# Nanobody substitutions against a DUF3572 family protein

The target is a DUF3572 family protein from Ahrensiaceae, or possibly one domain of it.

Target sequence: MTPLSHTAAEALALAGLARLAADDELLLRFCELTGILSNEMREAATQPNFLPGVLDFYLAHEPDLLDWARGDDFPPEHVMAARYALAPEDMAGMQ

Starting nanobody (numbered sequentially, not by an antibody scheme): QVQLQESGGGLVQAGGSLRLSCAASGNPSIIDSMGWYRQAPGKEREFVAAIIGDLATHYADSVKGRFTISRDNAKNTVYLQMNSLKPEDTAVYYCASIDPKYWGQGTQVTVSS

A model of the two together, with the target as the first chain:
Amino acid sequence: MTPLSHTAAEALALAGLARLAADDELLLRFCELTGILSNEMREAATQPNFLPGVLDFYLAHEPDLLDWARGDDFPPEHVMAARYALAPEDMAGMQ
Amino acid sequence: QVQLQESGGGLVQAGGSLRLSCAASGNPSIIDSMGWYRQAPGKEREFVAAIIGDLATHYADSVKGRFTISRDNAKNTVYLQMNSLKPEDTAVYYCASIDPKYWGQGTQVTVSS
């Protein structure tokens, strides 16, 4: 798997979030899975785990991941590569 | 054809404020999800702030609490309000659409002590 830079991974996560913002049914599934209410979304987005959480949503829901990758014409494995690049606890766990 | 034009940069003393503007043309939906990035000399371009539809805003840790991104749909314009500026904020600031990605040409912000 070719690694992504942190900047590229962040950009992909933001694109995934923009897709949620444009699709009410997708956003509803995200809110149901994460437990984040729609009126809490702005505060949730300030948390450091938010963008990794957007990627985790797609990784847990393969049909939504494949629709996204097909629609934006990128390999779906890039989402896992981006999630790995945004995973600071892997580095913290190396103690 | 999408075009993004930044403005509002300049020289400001530390502790001061500036408001950057990013006017979009060519596609009225381009400003729905927009970001600001910056690049200081000798450094990689870094993320500053994003506004994602009506859903969320997201900020780099280094600017949280000081910078605010906003959008005016009637003017097809996105803003970056920069308060409590520090010399470390000196950079060329670029606006960009998020998906698809288009870049503006940049505006210089210089913060003196």
């Amino acid at each position: 798997m070719t690694p992504l830079s942190h900047t590229a991974a962040e950009a992909l996560a933001l694109a995934g979030l923009a897709r949620l913002a444009a699709d009410d049914e997708l956003l509803l599934r995200f809110c149901e899975l994460t437990g984040i209410l729609s009126n809490e979304m702005r505060e949730a987005a300030t948390q450091p785990n938010f963008l990794p959480g957007v990627l985790d949503f797609y990784l847990a829901h393969e049909p939504d991941l494949l629709d996204w990758a097909r629609g934006d014409d990128f390999p779906p494995e890039h989402v896992m590569a981006a999630r790995y690049a945004l995973a600071p606890e892997d580095m913290a766990g190396m103690q | 054809q999408v075009q993004l034009q930044e403005s509002g940069g300049g020289l400001v003393q530390a502790g001061g404020s500036l408001r950057l503007s990013c006017a979009a043309s060519g596609n009225p939906s381009i400003i729905d999800s927009m970001g600001w990035y910056r690049q200081a000399p000798g450094k990689e371009r870094e993320f500053v702030a994003a506004i994602i539809g009506d859903l969320a805003t997201h900020y780099a840790d280094s600017v949280k609490g000081r910078f605010t991104i906003s959008r005016d749909n009637a003017k097809n314009t996105v803003y970056l309000q920069m308060n409590s500026l520090k010399p470390e904020d000196t950079a060329v600031y670029y606006c960009a659409s998020i998906d698809p990605k288009y870049w503006g040409q940049g505006t210089q912000v210089t913060v003196s002590s």

Every structure and effect described here comes from computational prediction, not measurement.

## Step 1: I98F

I98F, in CDR3, left predicted binding about the same as in the starting design. Isoleucine had rested against target L14, whereas phenylalanine lay over target A15 and A18, and binder D99 gained a salt bridge to target R19. The ring apparently traded one hydrophobic contact for others without a net benefit, so the starting sequence remained the working design.

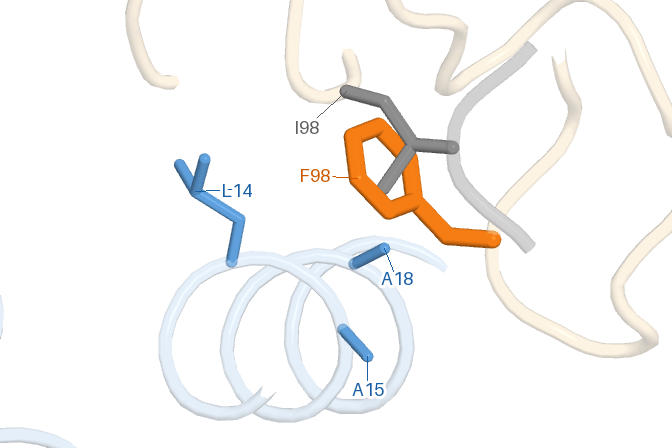
I98F beside target L14, A15 and A18, with the old side chain in gray, the new one in orange and target residues in blue. These views use one predicted model apiece and draw its polar contacts as dashes; only those that persist from model to model count as bonds in the text.

## Step 2: L55D

The CDR2 substitution L55D was predicted to weaken binding. Leucine had sat among target L17, L20, A21, L27 and M41, and with aspartate the nanobody could not be placed reliably. A carboxylate is costly to strip of water, and these nonpolar side chains would probably offer nothing in return. L55 stayed.

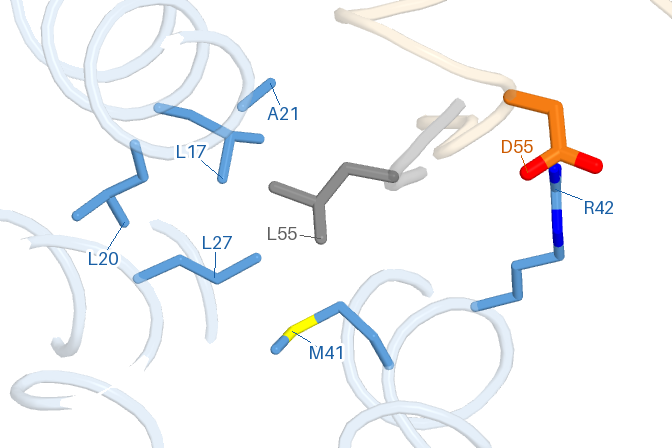
L55D laid onto the earlier design's pose, with target L17, L20, A21, L27, M41 and R42.

## Step 3: G53L

With G53L, also in CDR2, the design ranked lower. Glycine had only grazed target A21, and the leucine variant had no dependable binding pose. Added bulk or lost backbone freedom might have disturbed the loop, though the contacts could not settle the cause. The substitution was dropped.

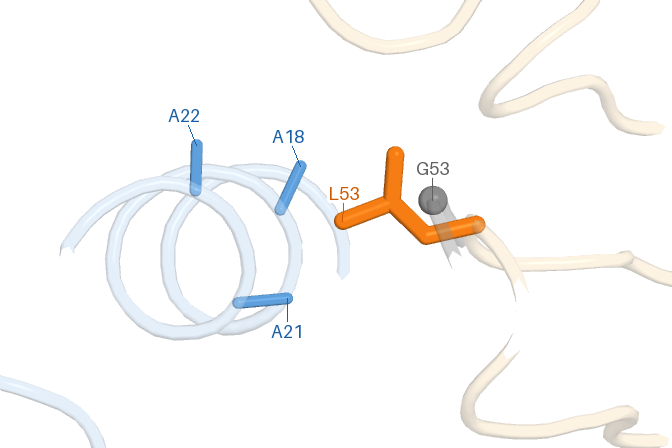
G53L near target A18, A21 and A22.

## Step 4: I98V

I98V was predicted to strengthen binding greatly. Valine kept isoleucine's contact with target L14 and added A18, while binder D99 no longer sat close to the like-charged target D72. Being one carbon smaller may have let the residue settle against the helix and shift its acidic neighbor. This became the working design.

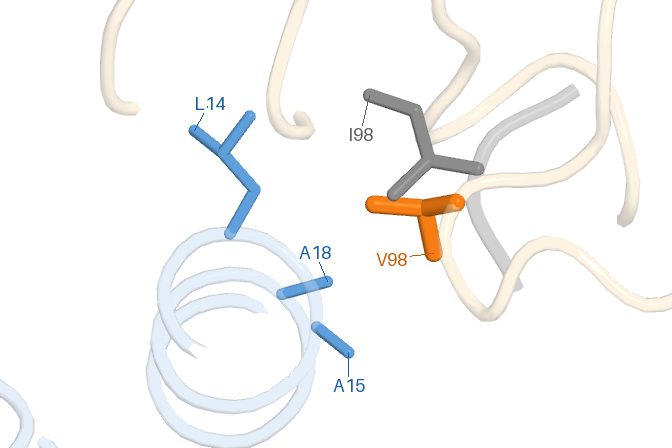
I98V with target L14, A15 and A18.

## Step 5: V98A+P100L

The CDR3 pair V98A+P100L ranked higher than the working design. Alanine gave up valine's hold on target L14 and A18, only brushing A11, A15 and A18. Leucine at binder position 100 lay against target A11, as proline had, and binder L55 lost its contact with target L17.

These contacts did not explain the gain. Replacing proline may have relaxed the loop, but neither substitution was tested alone. Both were carried forward.

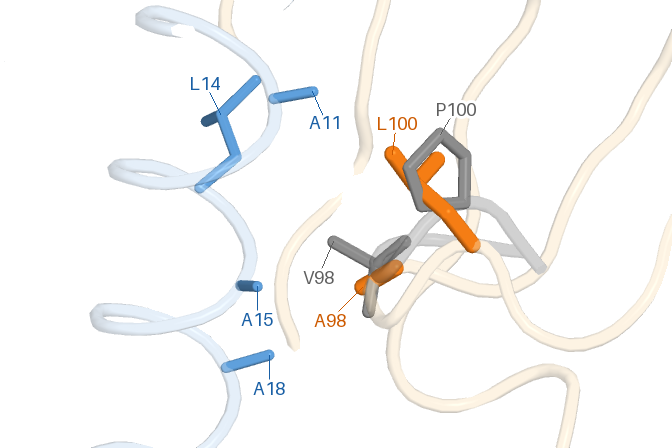
V98A+P100L alongside target A11, L14, A15 and A18.

## Step 6: L55F

L55F was predicted to impair binding. In the working design, this CDR2 leucine touched target A21, L27 and M41; phenylalanine kept A21 and M41 but exchanged L27 for L17. Farther away, binder F47 gained a backbone hydrogen bond to target T7, while binder Y37 and L100 lost their contacts with T7 and A11, respectively. The rigid ring may have fitted only by shifting the whole nanobody. Leucine was retained.

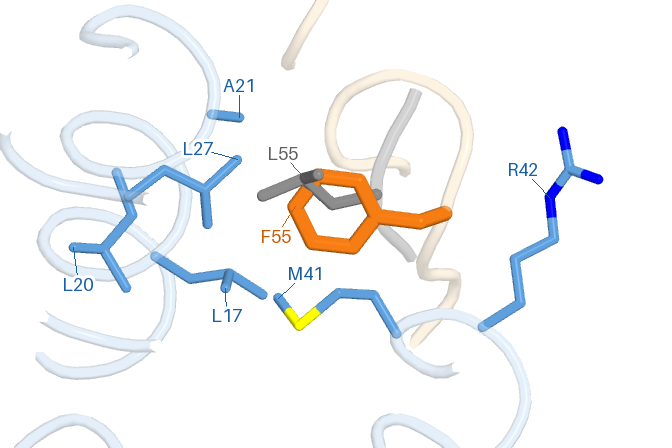
L55F among target L17, L20, A21, L27, M41 and R42.

## Step 7: G53S+D99L

Combining G53S in CDR2 with D99L in CDR3 ranked far lower. Serine skimmed target A21 just as glycine had. Binder D99, which was again near target D72 in the working design, gave way to a leucine touching target L12, A15 and D72. Binder L55 also regained target L17.

Removing a charge repulsion and adding contacts would ordinarily sound helpful. Leucine may have shielded the target's carboxylate from water, but the pair left the cause unresolved, and neither substitution was kept.

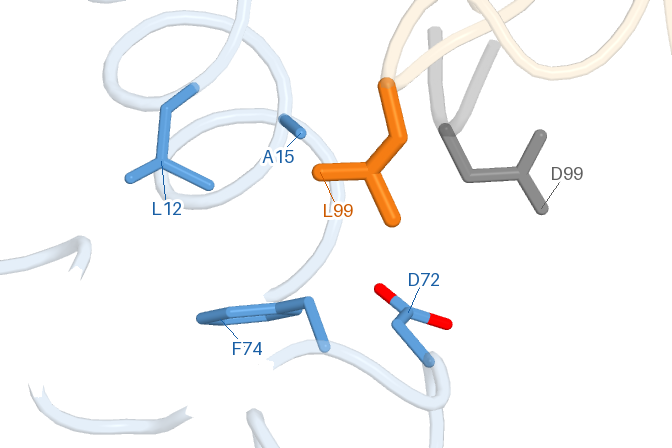
D99L with target L12, A15, D72 and F74.

## Step 8: M34V+A98I

M34V+A98I made little difference to predicted binding. Position 34, in CDR1, had no consistent target contact with either side chain. In CDR3, isoleucine replaced alanine's glancing contacts with firmer ones to target L14, A15 and A18. Binder L55 picked up target L17 and binder K101 hydrogen-bonded to the backbone of target D72, but binder A50 lost target L14. The gains and losses may have canceled, and the working design was unchanged.

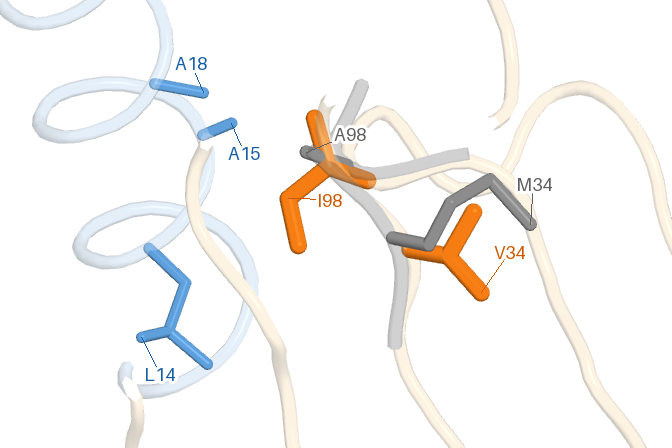
M34V+A98I, with target L14, A15 and A18 drawn.

## Step 9: S33V+I52V+L55V

The triple substitution S33V+I52V+L55V was predicted to weaken binding sharply. Binder S33, in CDR1, had been marginally in touch with target A18. In CDR2, I52 had covered target L14, L17 and A18, and L55 had reached A21, L27 and M41.

No reliable pose emerged for the variant. Shortening two central hydrophobic side chains together plausibly left too little to hold the loop down, although S33V could also have contributed. All three were discarded.

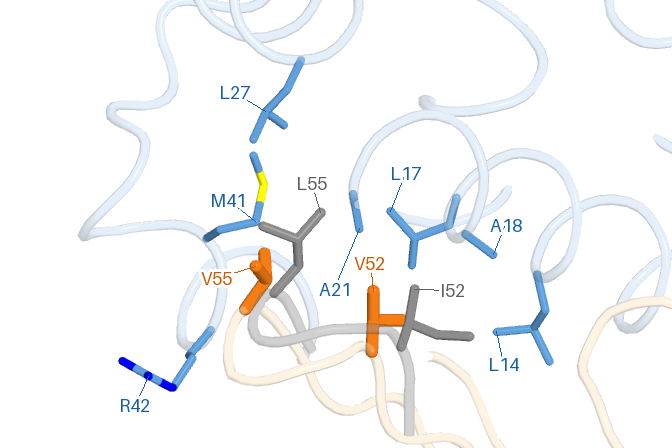
I52V and L55V with target L14, L17, A18, A21, L27, M41 and R42.

## Step 10: L55Y

L55Y ranked much lower than the working design. Tyrosine met the same target residues as leucine (A21, L27 and M41), yet binder Y37 lost target T7 and binder L100 lost target A11. Phenylalanine had caused the same two losses, suggesting that an aromatic ring here disturbed the far side of the interface. Tyrosine's hydroxyl may have added a penalty in nonpolar surroundings. L55 again stayed.

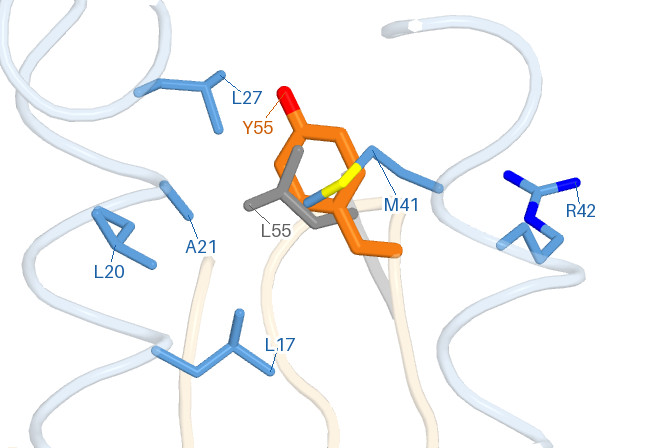
L55Y among target L17, L20, A21, L27, M41 and R42.

## Step 11: I52H+D99E+L100V

Together, I52H+D99E+L100V were predicted to impair binding severely. Binder I52 had lain across target L14, L17 and A18, D99 had been near target D72, and L100 had touched target A11. The variant could not be positioned with confidence.

Histidine brought polar atoms to a hydrophobic patch, glutamate preserved the negative charge, and valine shortened the side chain facing A11. Any of these could have mattered, and none was adopted.

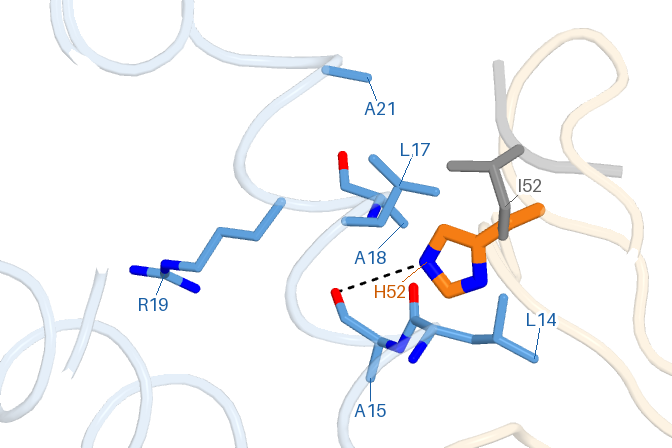
I52H with target L14, A15, L17, A18, R19 and A21.

## Step 12: H58L

H58L, in CDR2, was predicted to improve binding. Histidine had hydrogen-bonded to target E10 and touched L14 and L51. Leucine gave up that bond but contacted target L14, A45, F50 and L51. In addition, binder L55 recovered target L17, and framework K64 formed a hydrogen bond to the backbone of target T46.

Filling this nonpolar site was apparently worth more than the bond to E10. L58 joined the working design.

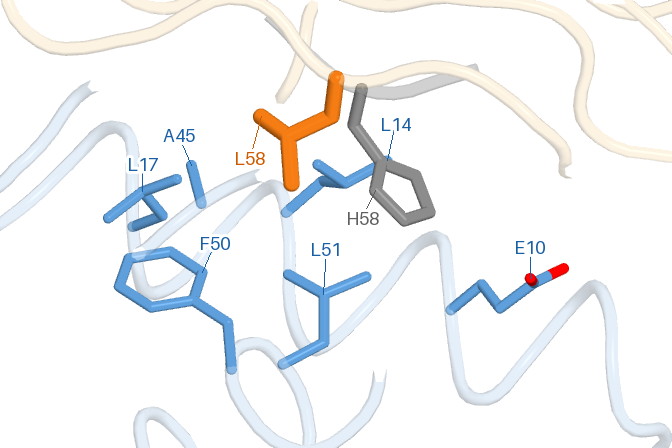
H58L with target E10, L14, L17, A45, F50 and L51.

## Step 13: S33L+A98F+L100Y

With S33L+A98F+L100Y, the design ranked far lower. Binder S33 and A98 had made only light contact with the target helix around A18, and L100 had rested on target A11. After all three were enlarged, no trustworthy pose remained. Phenylalanine at 98 had been tolerated in step 1, in a different background, so the combined bulk or either of the other substitutions may have been responsible. The set was rejected.

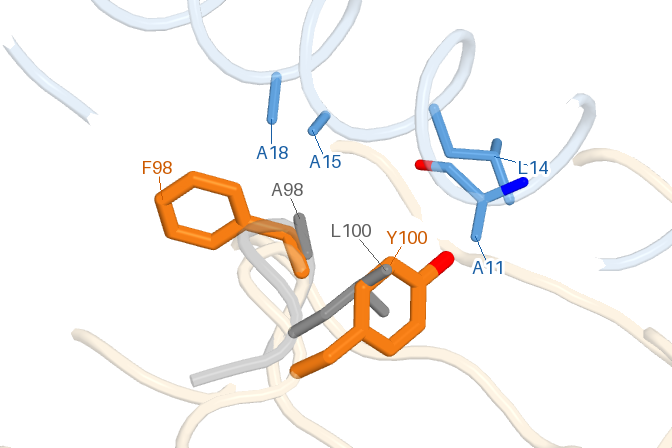
A98F and L100Y beside target A11, L14, A15 and A18.

## Step 14: G53S+A98V+D99T

G53S+A98V+D99T was predicted to strengthen binding. Valine restored close contact with target L14 and A18, which alanine had lacked. Serine at 53 still only grazed target A21, and threonine at 99 brushed target A15 and D72, as aspartate had in the working design.

Better packing at 98 and a small, neutral residue near D72 were both plausible contributors, though neither was isolated. The presence of G53S also suggested that D99L had been the greater problem in step 7. All three substitutions went into the working design.

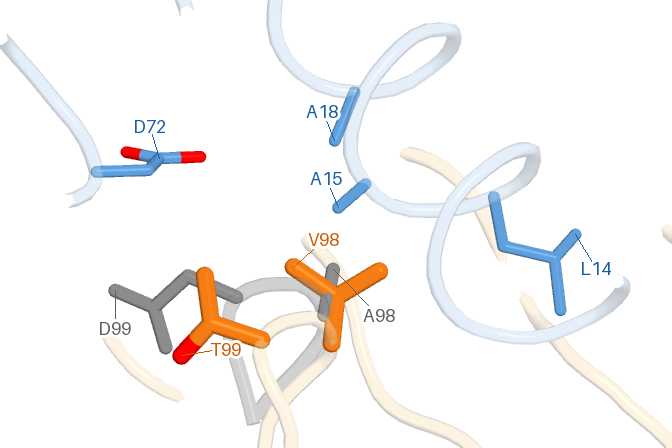
A98V and D99T with target L14, A15, A18 and D72.

## Step 15: A50E+I52V+T99L

A large weakening of binding was predicted for A50E+I52V+T99L. In CDR2, alanine at 50 had sat against target L14, which glutamate scarcely reached, and valine at 52 kept only L17 of isoleucine's three partners. Leucine at 99 touched target A18 instead of skimming A15 and D72. Binder L58 exchanged target L14 for L17, L55 lost L17, and Y37 lost T7.

Three binder positions had thus loosened their hold on target L14, a likely reason for the drop. The working design stayed as it was.

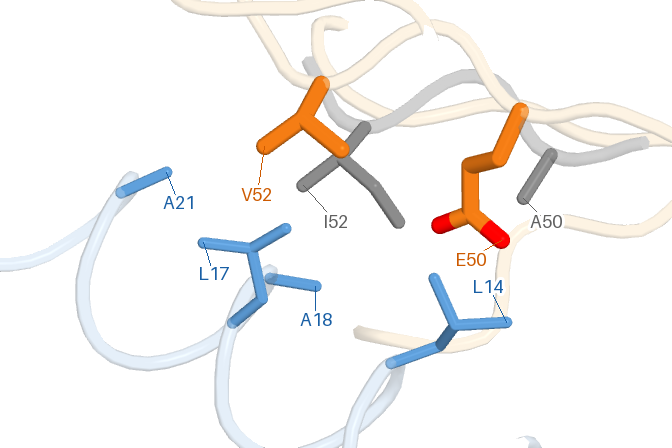
A50E and I52V with target L14, L17, A18 and A21.

## Step 16: S53Y+L55A+L58F

The CDR2 combination S53Y+L55A+L58F ranked well below the working design. Tyrosine lay against target A21 and A22, and phenylalanine added target L17 to leucine's four partners. Alanine at 55, however, lost target L17 and L27 and only brushed A21, M41 and R42. Framework F47 lost target E10, and K64 lost its hydrogen bond to T46.

The rings' extra contacts probably could not make up for emptying the site of L55, and they may have displaced the framework themselves. Nothing was carried forward.

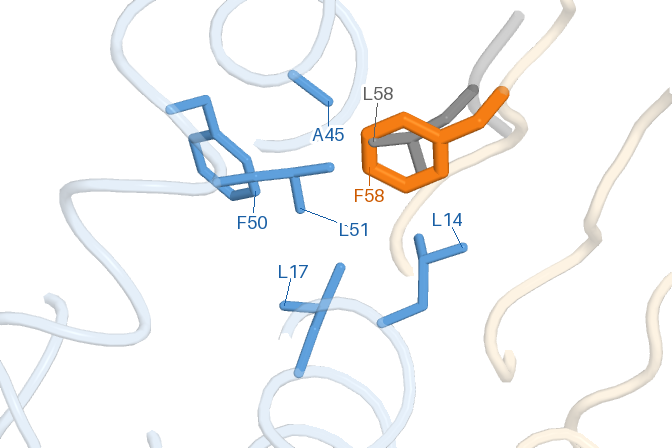
L58F with target L14, L17, A45, F50 and L51.

## Step 17: L58D

L58D was predicted to impair binding heavily. Where leucine had nestled among target L14, A45, F50 and L51, aspartate made only faint contact with L14 and L51. The framework suffered too: R45 lost its backbone hydrogen bond to target T7, F47 lost target E10, and K64 lost target T46. A short, charged side chain probably suited neither this hydrophobic site nor the nearby acidic E10. L58 was retained.

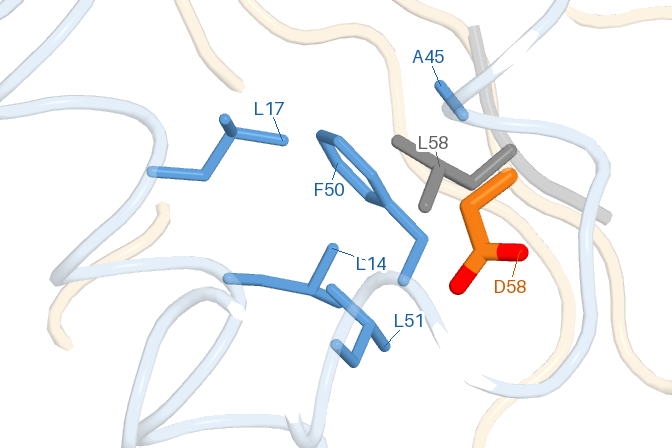
L58D with target L14, L17, A45, F50 and L51.

## Step 18: A56D+V98M+T99Y

A56D+V98M+T99Y ranked much lower. Binder A56, in CDR2, had lightly touched target R42 and A45; V98 had sat against target L14 and A18; and T99 had skimmed target A15 and D72. The variant had no reliable pose, so there was no evidence that aspartate could pair with R42. Two larger CDR3 residues may have crowded the helix, but the effects could not be separated. These substitutions were not kept.

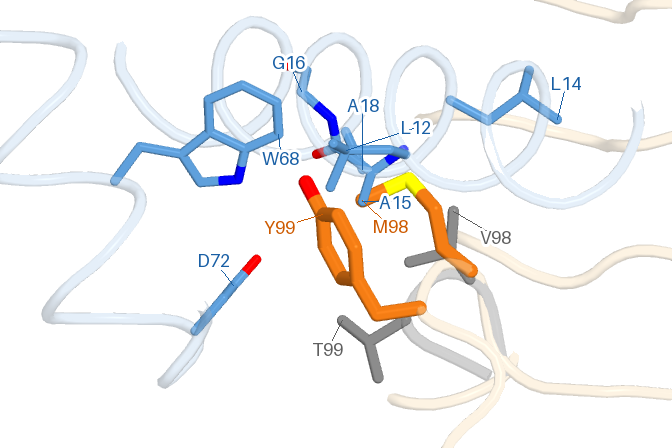
V98M and T99Y laid onto the earlier design's pose, with target L12, L14, A15, G16, A18, W68 and D72.

## The final design and what the predictions favor

The best design was the one from step 14, carrying G53S+H58L+I98V+D99T+P100L. It ranked far higher than the starting nanobody, and its interface was predicted with confidence.

Final sequence: QVQLQESGGGLVQAGGSLRLSCAASGNPSIIDSMGWYRQAPGKEREFVAAIISDLATLYADSVKGRFTISRDNAKNTVYLQMNSLKPEDTAVYYCASVTLKYWGQGTQVTVSS

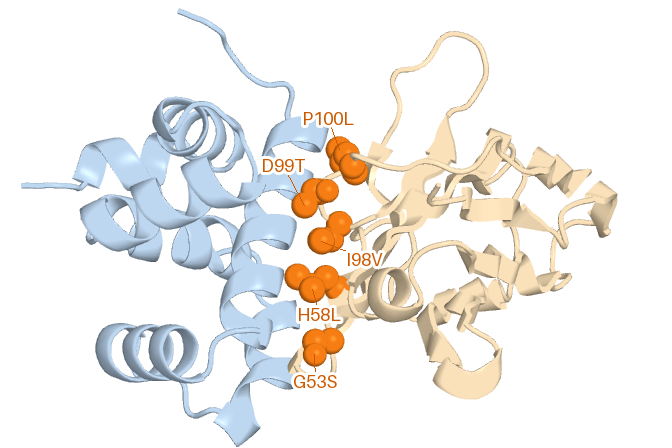
The whole final complex, with the target in pale blue, the binder in pale orange and side chains that differ from the start as orange spheres.

The predictions favor a binder that covers the target's hydrophobic helical surface with small to medium aliphatic side chains. Target L14 was the hub, contacted by binder F47, A50, I52, L58 and V98. Leucine was preferred at binder position 55, against target L17, A21, L27 and M41, and at 58, against target L14, A45, F50 and L51. Isoleucine at 52 spanned target L14, L17 and A18, although its replacements were only tested in combinations.

In CDR3, the favored arrangement was a compact valine at 98, a small neutral threonine at 99 near target D72, and leucine at 100 on target A11. Only valine had support from a single substitution. Around the edges, binder Y37 and R45 engaged target T7, while D54 and K64 made backbone-mediated hydrogen bonds with target R42 and T46, respectively.

The predictions argue against aspartate at 55 or 58, aromatic rings at 55, and leucine at 53. More tentatively, they disfavor a charge at 50, shortening 52 or 55, and large residues at 99. Extra contacts at one position were often not enough: the modeled target favored side chains that filled their own site while leaving the rest of the interface in place.